Student: The target is an exonuclease domain-containing protein from Pseudomonadota: MELILFYDTETNGLPQWNLPSEDPSQPHVTQLAAHLCDERSGNTIAAMDVLISPDGWTIPDDLAALTGITTERATLEGVPISDALRQFTEMWRRAGMRVAHNESFDARMLRIEYFRQLDHDDPFHDQWKGGQAFCTQGRCTKILNLPPTAKMLAAGRKHAKSPNLGEAYEYFTGKKLEGAHNAAVDLEACKAVYYGIKQATAGKAA

The starting design is a 71-residue minibinder: QLRLGGYEVRSLNIEIGPPDERGQLRATVEMTLVPVSDPTDEREAEEIIFPEPDDTPENIANKAVNSYAVQ

Computed backbone of the complex, before any changes:
């Protein structure tokens, strides 16, 4: 049985891409959701969806409004990041590939949190970095072939727009994504996009 | 000789564009791939990858092969 891990994070900020993962200014994961699935059937074998207890950090009001995750809610309902990472890592080690929409974002956020929990020379960091990953956003860019936006053109960018999750979801399902920025909703949408990509590309590699 | 996901990578070209407004990179990866099971079945692939800042060319190639192979 081939297993695949769909995962999604909410955060209290954007990663500082140009700084090391261990830089103390890096943001924090506020919610971690994952489904370990039988890749062929799409059936869920194991799942998690947890808020993360703040530990010296807060969630800005604008992000709280967007995601529904306030510092107060995360404090009352959250689990320690160490416990969430332990559960997630057990699921990931069973999977042959991990999947997210804009996967490098989520991979970077978990790399940041792993550096907070493990010695900086722990061999796990290379294992995470080198793990098999699939980004639905990257793969569906050519499939959707969305025109560049006016902002992209003004900046001299003429390539196809990278689809956000709602655009990808609507393309493959015909439905608008309702309740985005909730990790459970976003994770199910990412699964739908993944299998939509497989259906749309079946036979092209044959 | 780089072998990934049941393919041999016979050529690899990575073009990394400038960072977006959030600082995130976008790469176009062009590859010539041959299934390990059939070395006469040469395929060309172009994949869009969002590399992390410290990704090696092998990390990026692995992401591109995974992107190509899902179907």
């Amino acid at each position: 049985m081939e297993l695949i891990l769909f995962y999604d994070t909410e955060t209290n900020g954007l990663p500082q891409w140009n700084l090391p993962s261990e830089d103390p200014s890096q943001p924090h994961v506020t919610q971690l959701a994952a489904h370990l699935c039988d890749e062929r059937s799409g059936n869920t074998i194991a799942a998690m969806d947890v808020l993360i207890s703040p530990d010296g950090w807060t969630i800005p009001d604008d992000l709280a409004a967007l995601t529904g995750i306030t510092t107060e809610r995360a404090t009352l309902e959250g689990v320690p990041i160490s416990d969430a990472l332990r559960q997630f890592t057990e699921m990931w080690r069973r999977a042959g590939m991990r999947v997210a929409h804009n996967e490098s974002f989520d991979a970077r956020m978990l790399r940041i949190e792993y550096f907070r929990q493990l010695d900086h020379d722990d061999p796990f960091h290379d294992q995470w970095k080198g793990g098999q990953a699939f980004c639905t956003q990257g793969r569906c860019t050519k499939i959707l072939n969305l025109p560049p936006t006016a902002k992209m053109l003004a900046a001299g960018r003429k390539h196809a727009k990278s689809p956000n999750l709602g655009e990808a979801y609507e393309y493959f399902t015909g439905k608008k994504l309702e309740g985005a920025h909730n990790a459970a909703v976003d994770l199910e949408a990412c699964k739908a996009v993944y299998y939509g990509i497989k259906q749309a590309t079946a036979g092209k590699a044959a | 000789q780089l072998r990934l996901g049941g393919y041999e990578v016979r050529s690899l070209n990575i073009e990394i564009g400038p960072p977006d407004e959030r600082g995130q990179l976008r790469a176009t990866v062009e590859m010539t791939l041959v299934p390990v099971s059939d070395p006469t079945d040469e395929r060309e692939a172009e994949e869009i990858i969002f590399p992390e800042p410290d990704d090696t060319p092998e990390n990026i190639a692995n992401k591109a092969v995974n992107s190509y192979a899902v179907q």

Where do they meet?

Tutor: Binder I48 and F50 rest against the target helix around G138, while binder E52, D54 and D55 pair with target K129. Binder Q24 and R26 supply hydrogen bonds, and near the binder's end, N66 and V70 meet target M97 and F134 respectively. All the structures and binding outcomes here are computed, not measured.

Student: What happens in the opening trial, R22H+S67K?

Tutor: Predicted affinity falls steeply. Binder loop residue R22 lies against target L14, and the backbone of helical S67 hydrogen bonds to target R139. The variant has no reliable placement, so its contacts are unknown and neither change can be singled out. The start remains the incumbent.

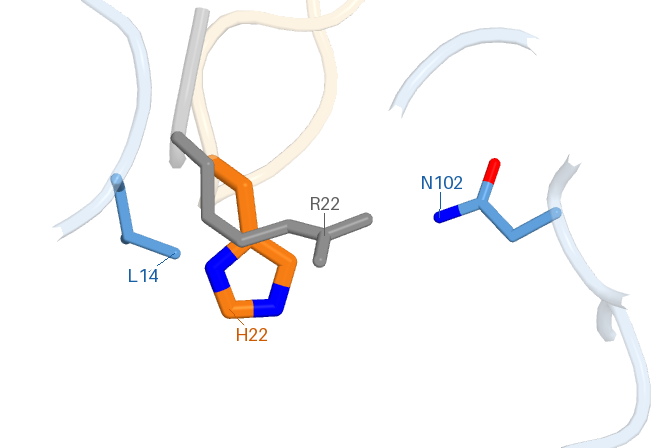
R22H near target L14 and N102, with the old side chain gray, the new one orange and target residues blue. Dashes in these pictures mark polar contacts in a single prediction; only those that persist from model to model count as bonds in the text.

Student: What about N66Q?

Tutor: It is far less likely to bind, by the model. From the binder's helix, N66 touches target M97 and hydrogen bonds to Q132 and the backbone of A133. Glutamine keeps the amide, yet yields no trustworthy complex. Its extra carbon may push that amide past its partners.

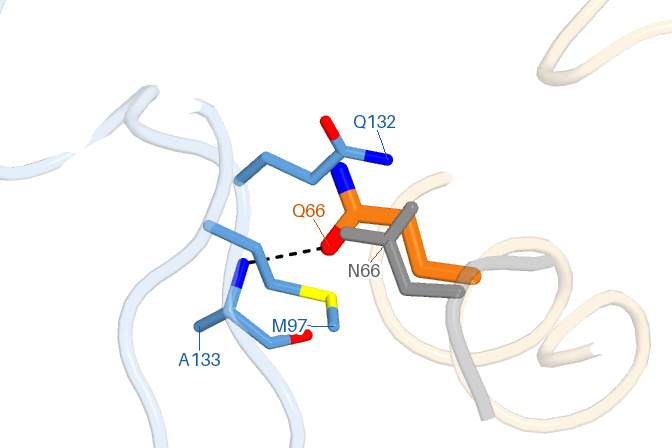
N66Q with target M97, Q132 and A133.

Student: And R22H+V70P?

Tutor: That pair is predicted to bind much worse. Binder V70 nestles against target F134, Y194 and K198, its backbone bonding to R139. Proline could distort this loop, but the variant's position is uncertain and binder R22 changes too.

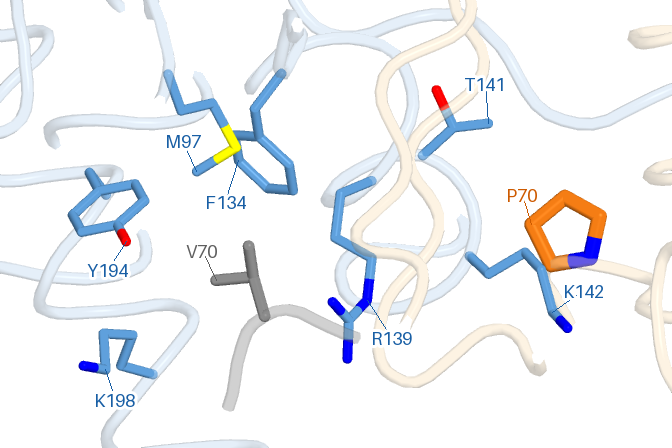
V70P among target F134, R139, Y194 and K198.

Student: How does K63H+Q71Y fare?

Tutor: It is far inferior by the score. Binder K63, in the helix, only grazes target A133, while terminal Q71 leans on target T201. The new rings may be awkward to accommodate, though no dependable structure shows this, and such modest contacts hardly explain the loss.

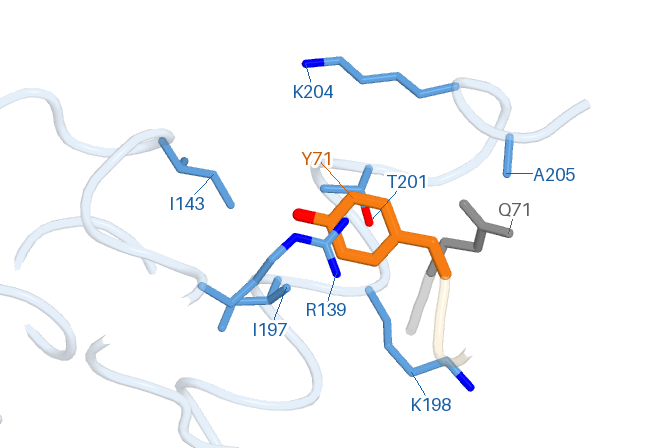
Q71Y near target K198, T201 and K204.

Student: What does F50Y+D54Y do?

Tutor: Predicted affinity falls sharply, with no credible binding arrangement. Binder F50 fits against target C135, Q137, G138 and S162, and D54, in the same loop, forms salt bridges with target R111 and K129. Burying a hydroxyl at 50 or removing the charge at 54 could each be costly.

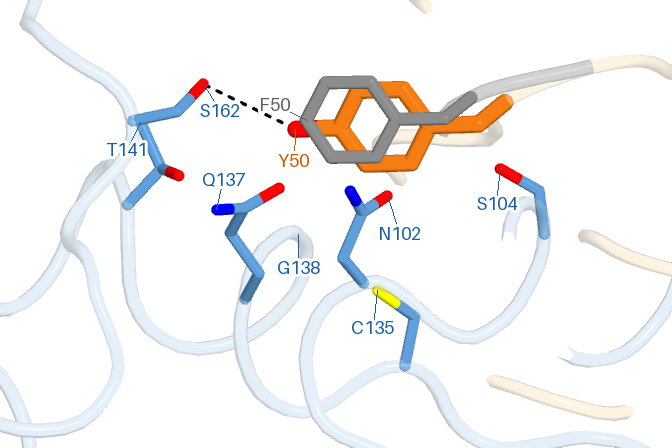
F50Y with target C135, Q137, G138 and S162.

Student: And the trial with E47S+K63E?

Tutor: By the model, binding is much less likely. Binder strand residue E47 just brushes target R139, as binder K63 does target A133. The pair makes the binder more negative, but these faint contacts don't explain the result, and the new ones are unresolved.

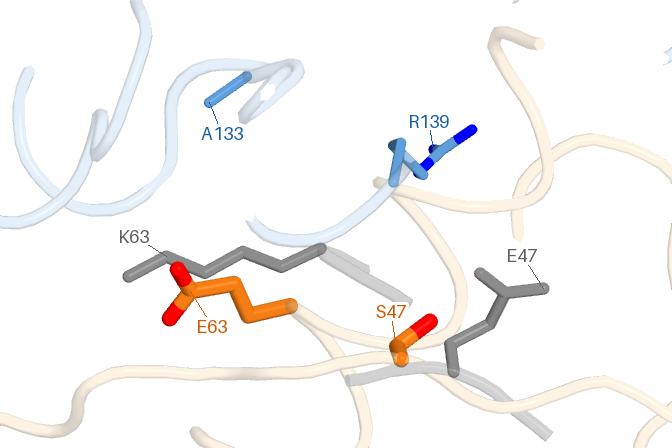
E47S+K63E near target A133 and R139.

Student: What comes of F50W+E52F?

Tutor: The variant is greatly inferior by the score and cannot be placed with confidence. Tryptophan may be too large for binder F50's spot beside target G138, while phenylalanine cannot keep E52's salt bridge to target K129. Either could be responsible.

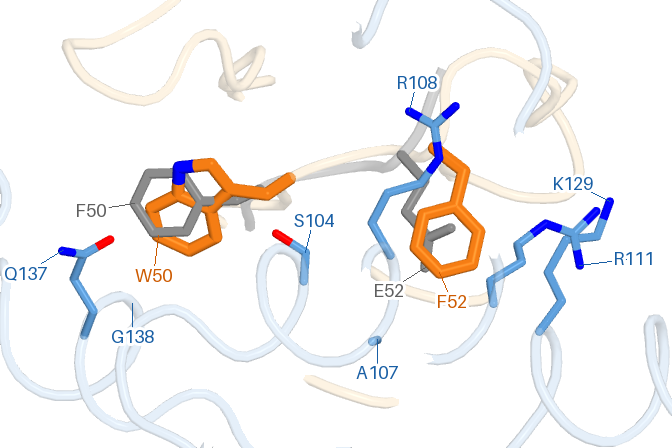
F50W+E52F with target R108, K129, Q137 and G138.

Student: And E52N alone?

Tutor: It is predicted to bind far worse. Asparagine is polar, but shorter and neutral, and no convincing complex emerges. This single change suggests the binder loop needs glutamate's charge or reach to engage target K129.

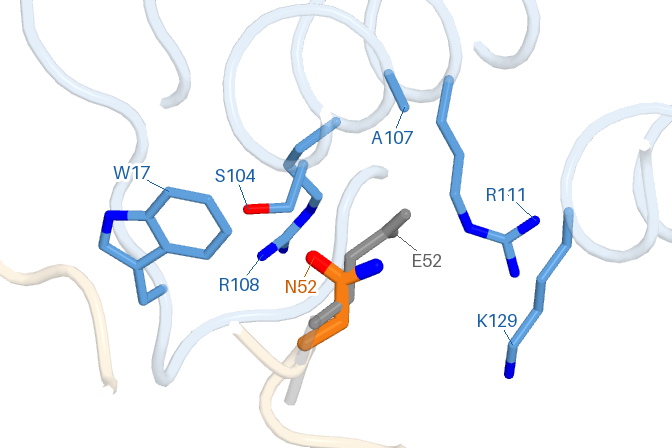
E52N near target R108, R111 and K129.

Student: How about Q24R?

Tutor: There is a large fall in predicted affinity. Binder loop residue Q24 lies on target W17 and hydrogen bonds to N102 and S104. Arginine's contacts are undetermined, but it is plausibly too big for this niche, and its side chain cannot accept hydrogen bonds as an amide does.

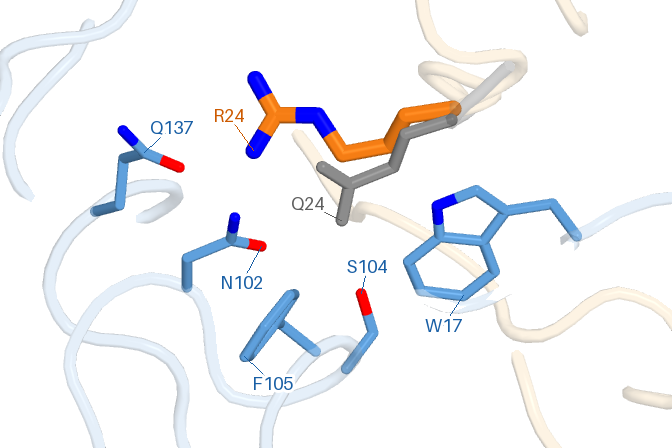
Q24R with target W17, N102 and S104.

Student: What happens with R26K+D54G?

Tutor: Binding becomes far less likely, by the model, with no settled placement. From a binder strand, R26 hydrogen bonds to target H159, S162 and the backbone of A160. Lysine keeps the charge but lacks arginine's broad, branched tip. Glycine also forfeits D54's salt bridges, so the blame cannot be divided.

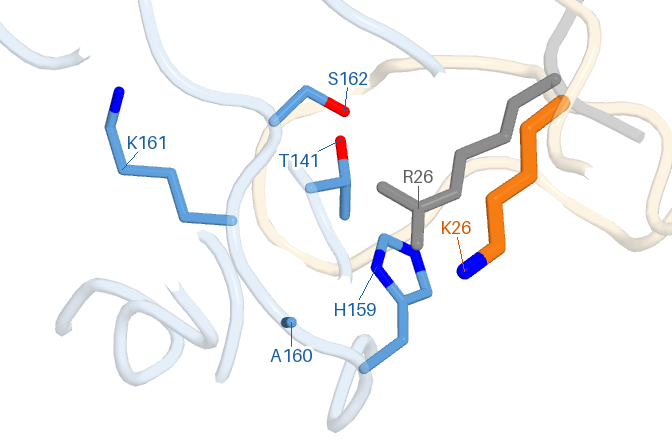
R26K beside target H159, A160 and S162.

Student: And F50I?

Tutor: By the score, it is far inferior. Isoleucine is hydrophobic too, yet gives no reliable complex. The flat ring of binder F50 probably fits against target Q137 and G138 in a way a shorter, branched side chain cannot.

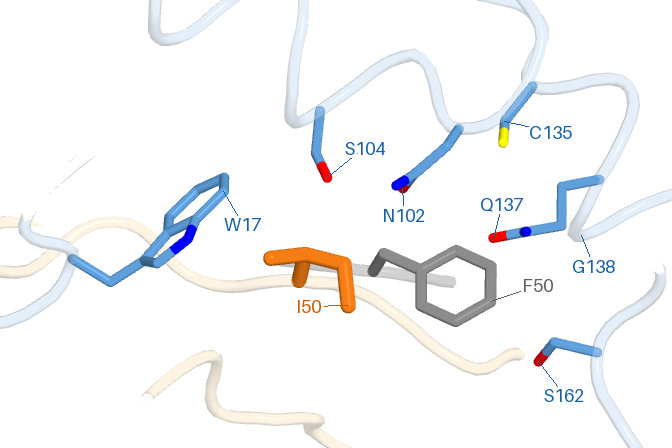
F50I with target C135, Q137, G138 and S162.

Student: What about R26Q+V70A?

Tutor: Predicted affinity falls a long way. Glutamine may not span binder R26's partners around target H159, and alanine offers target F134 and Y194 less surface than valine. Both are inferences, since the new geometry is uncertain.

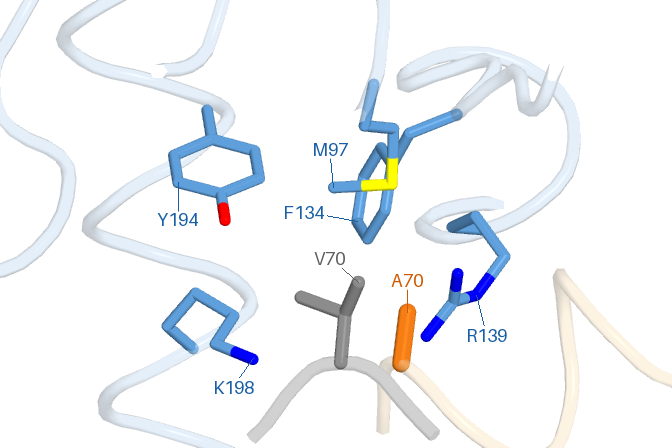
V70A near target F134, Y194 and K198.

Student: How does P18E+R22H turn out?

Tutor: It is predicted to bind better and becomes the incumbent. In this binder loop, P18 has no lasting target contact, whereas E18 skims target R157, perhaps adding some charge attraction. H22 rests on target L14, as arginine does. Neither change earns sole credit, but histidine's acceptance here shifts suspicion toward S67K and V70P in the earlier pairs.

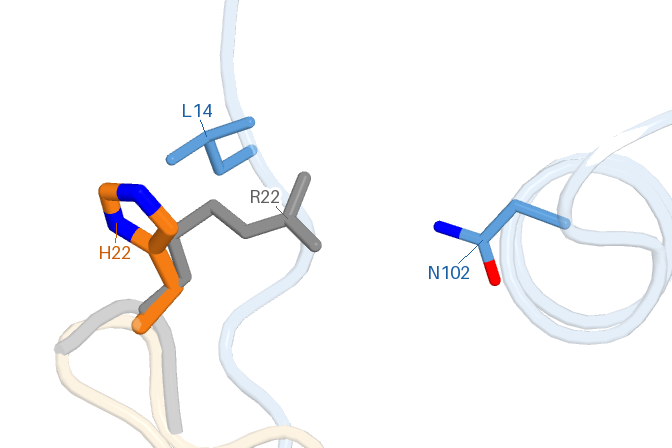
R22H beside target L14 and N102.

Student: What does N59H do on that background?

Tutor: Predicted affinity rises, and the change joins the incumbent. In the binder's helix, both asparagine and histidine lie against target K129, and the ring may offer lysine a broader surface. Elsewhere, binder F50 regains contact with target S162, while binder Q24 loses its hydrogen bond to target S104 and binder E47 a salt bridge to target K142. These mixed shifts don't clearly explain the gain.

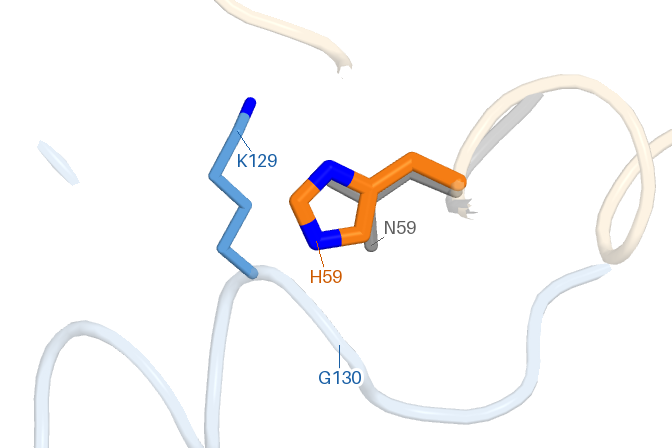
N59H with target K129 and G130.

Student: And I16L+S67K?

Tutor: That design is much less likely to bind than the incumbent, by the model, and its placement is unclear. Binder I16, in a strand, has no consistent target contact. Both trials containing S67K fare badly, so lysine may crowd the close approach to target R139, although I16L could disturb the binder's fold.

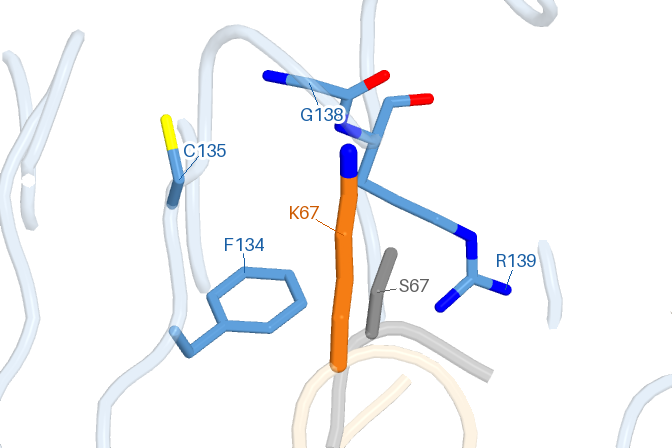
S67K near target F134, G138 and R139.

Student: What about D20A+R26M?

Tutor: It is predicted to bind worse. Alanine loses the light touch of binder loop residue D20 on target R157. M26 still lies against target H159, but the hydrogen bonds to H159, A160 and S162 disappear. Binder Q24 recovers its bond to target S104, and binder F50 parts from target S162. Losing arginine's bonds is the likeliest cause, though it isn't isolated.

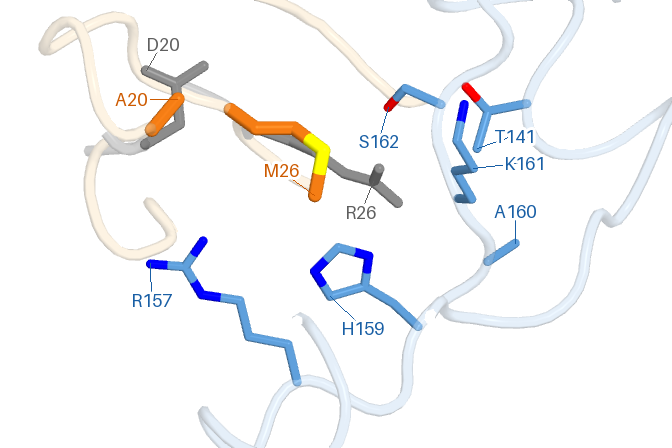
D20A+R26M with target R157, H159, A160 and S162.

Student: How does E21R+V70G do?

Tutor: It is far inferior by the score, with no dependable complex. Binder loop residue E21 forms a salt bridge with target K151, which arginine would be expected to repel. Glycine removes the side chain meeting target F134, Y194 and K198. Both may contribute.

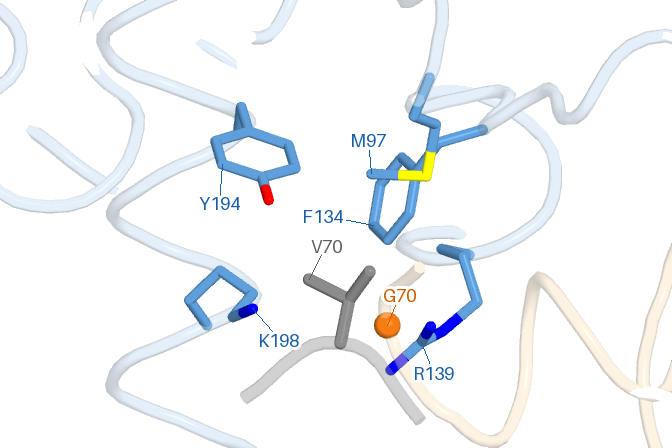
V70G near target F134, Y194 and K198.

Student: And Q24Y+D54E?

Tutor: Predicted affinity falls heavily, and the new contacts cannot be established. Tyrosine may overfill binder Q24's place by target W17 and N102, as suspected for arginine. Glutamate preserves D54's charge, but its length could misalign the bridges to target R111 and K129.

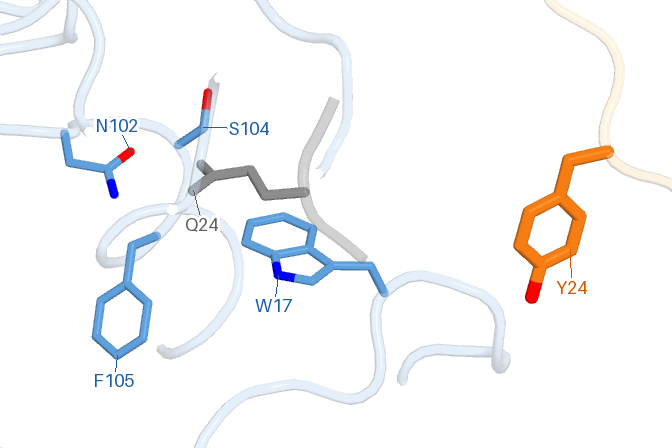
Q24Y with target W17, N102, S104 and F105.

Student: Which design is best overall?

Tutor: The one carrying P18E+R22H+N59H, predicted to bind far better than the start, with a confidently modelled interface: QLRLGGYEVRSLNIEIGEPDEHGQLRATVEMTLVPVSDPTDEREAEEIIFPEPDDTPEHIANKAVNSYAVQ

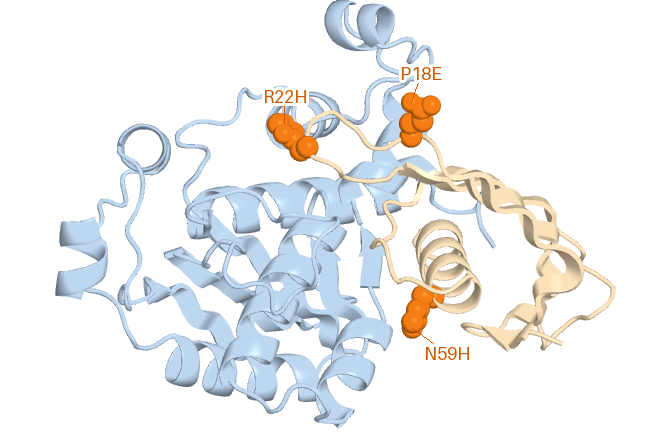
The whole final complex, with the target pale blue, the binder pale orange and the P18E+R22H+N59H side chains as orange spheres.

Student: So what does this target want from a binder?

Tutor: The predictions favor closely fitted hydrophobic side chains: binder I48 and the F50 ring by target G138, and binder V70 against target F134 and Y194. They favor acids facing the target's basic residues, with binder E52, D54 and D55 around target K129, binder E21 at target K151 and binder E46 at target K142. Hydrogen bonds come from the binder's amides Q24, N62 and N66 and from its arginine at 26. Histidine is preferred to asparagine at binder position 59, and E18 with H22 helps as a pair.

The clearest things to avoid, each predicted from a single change, are lengthening binder N66, trading F50's ring for isoleucine, replacing E52 with a short neutral amide and putting arginine at 24. Paired changes also argue, less directly, against enlarging F50, placing lysine at 67, or replacing R26, D54 or V70.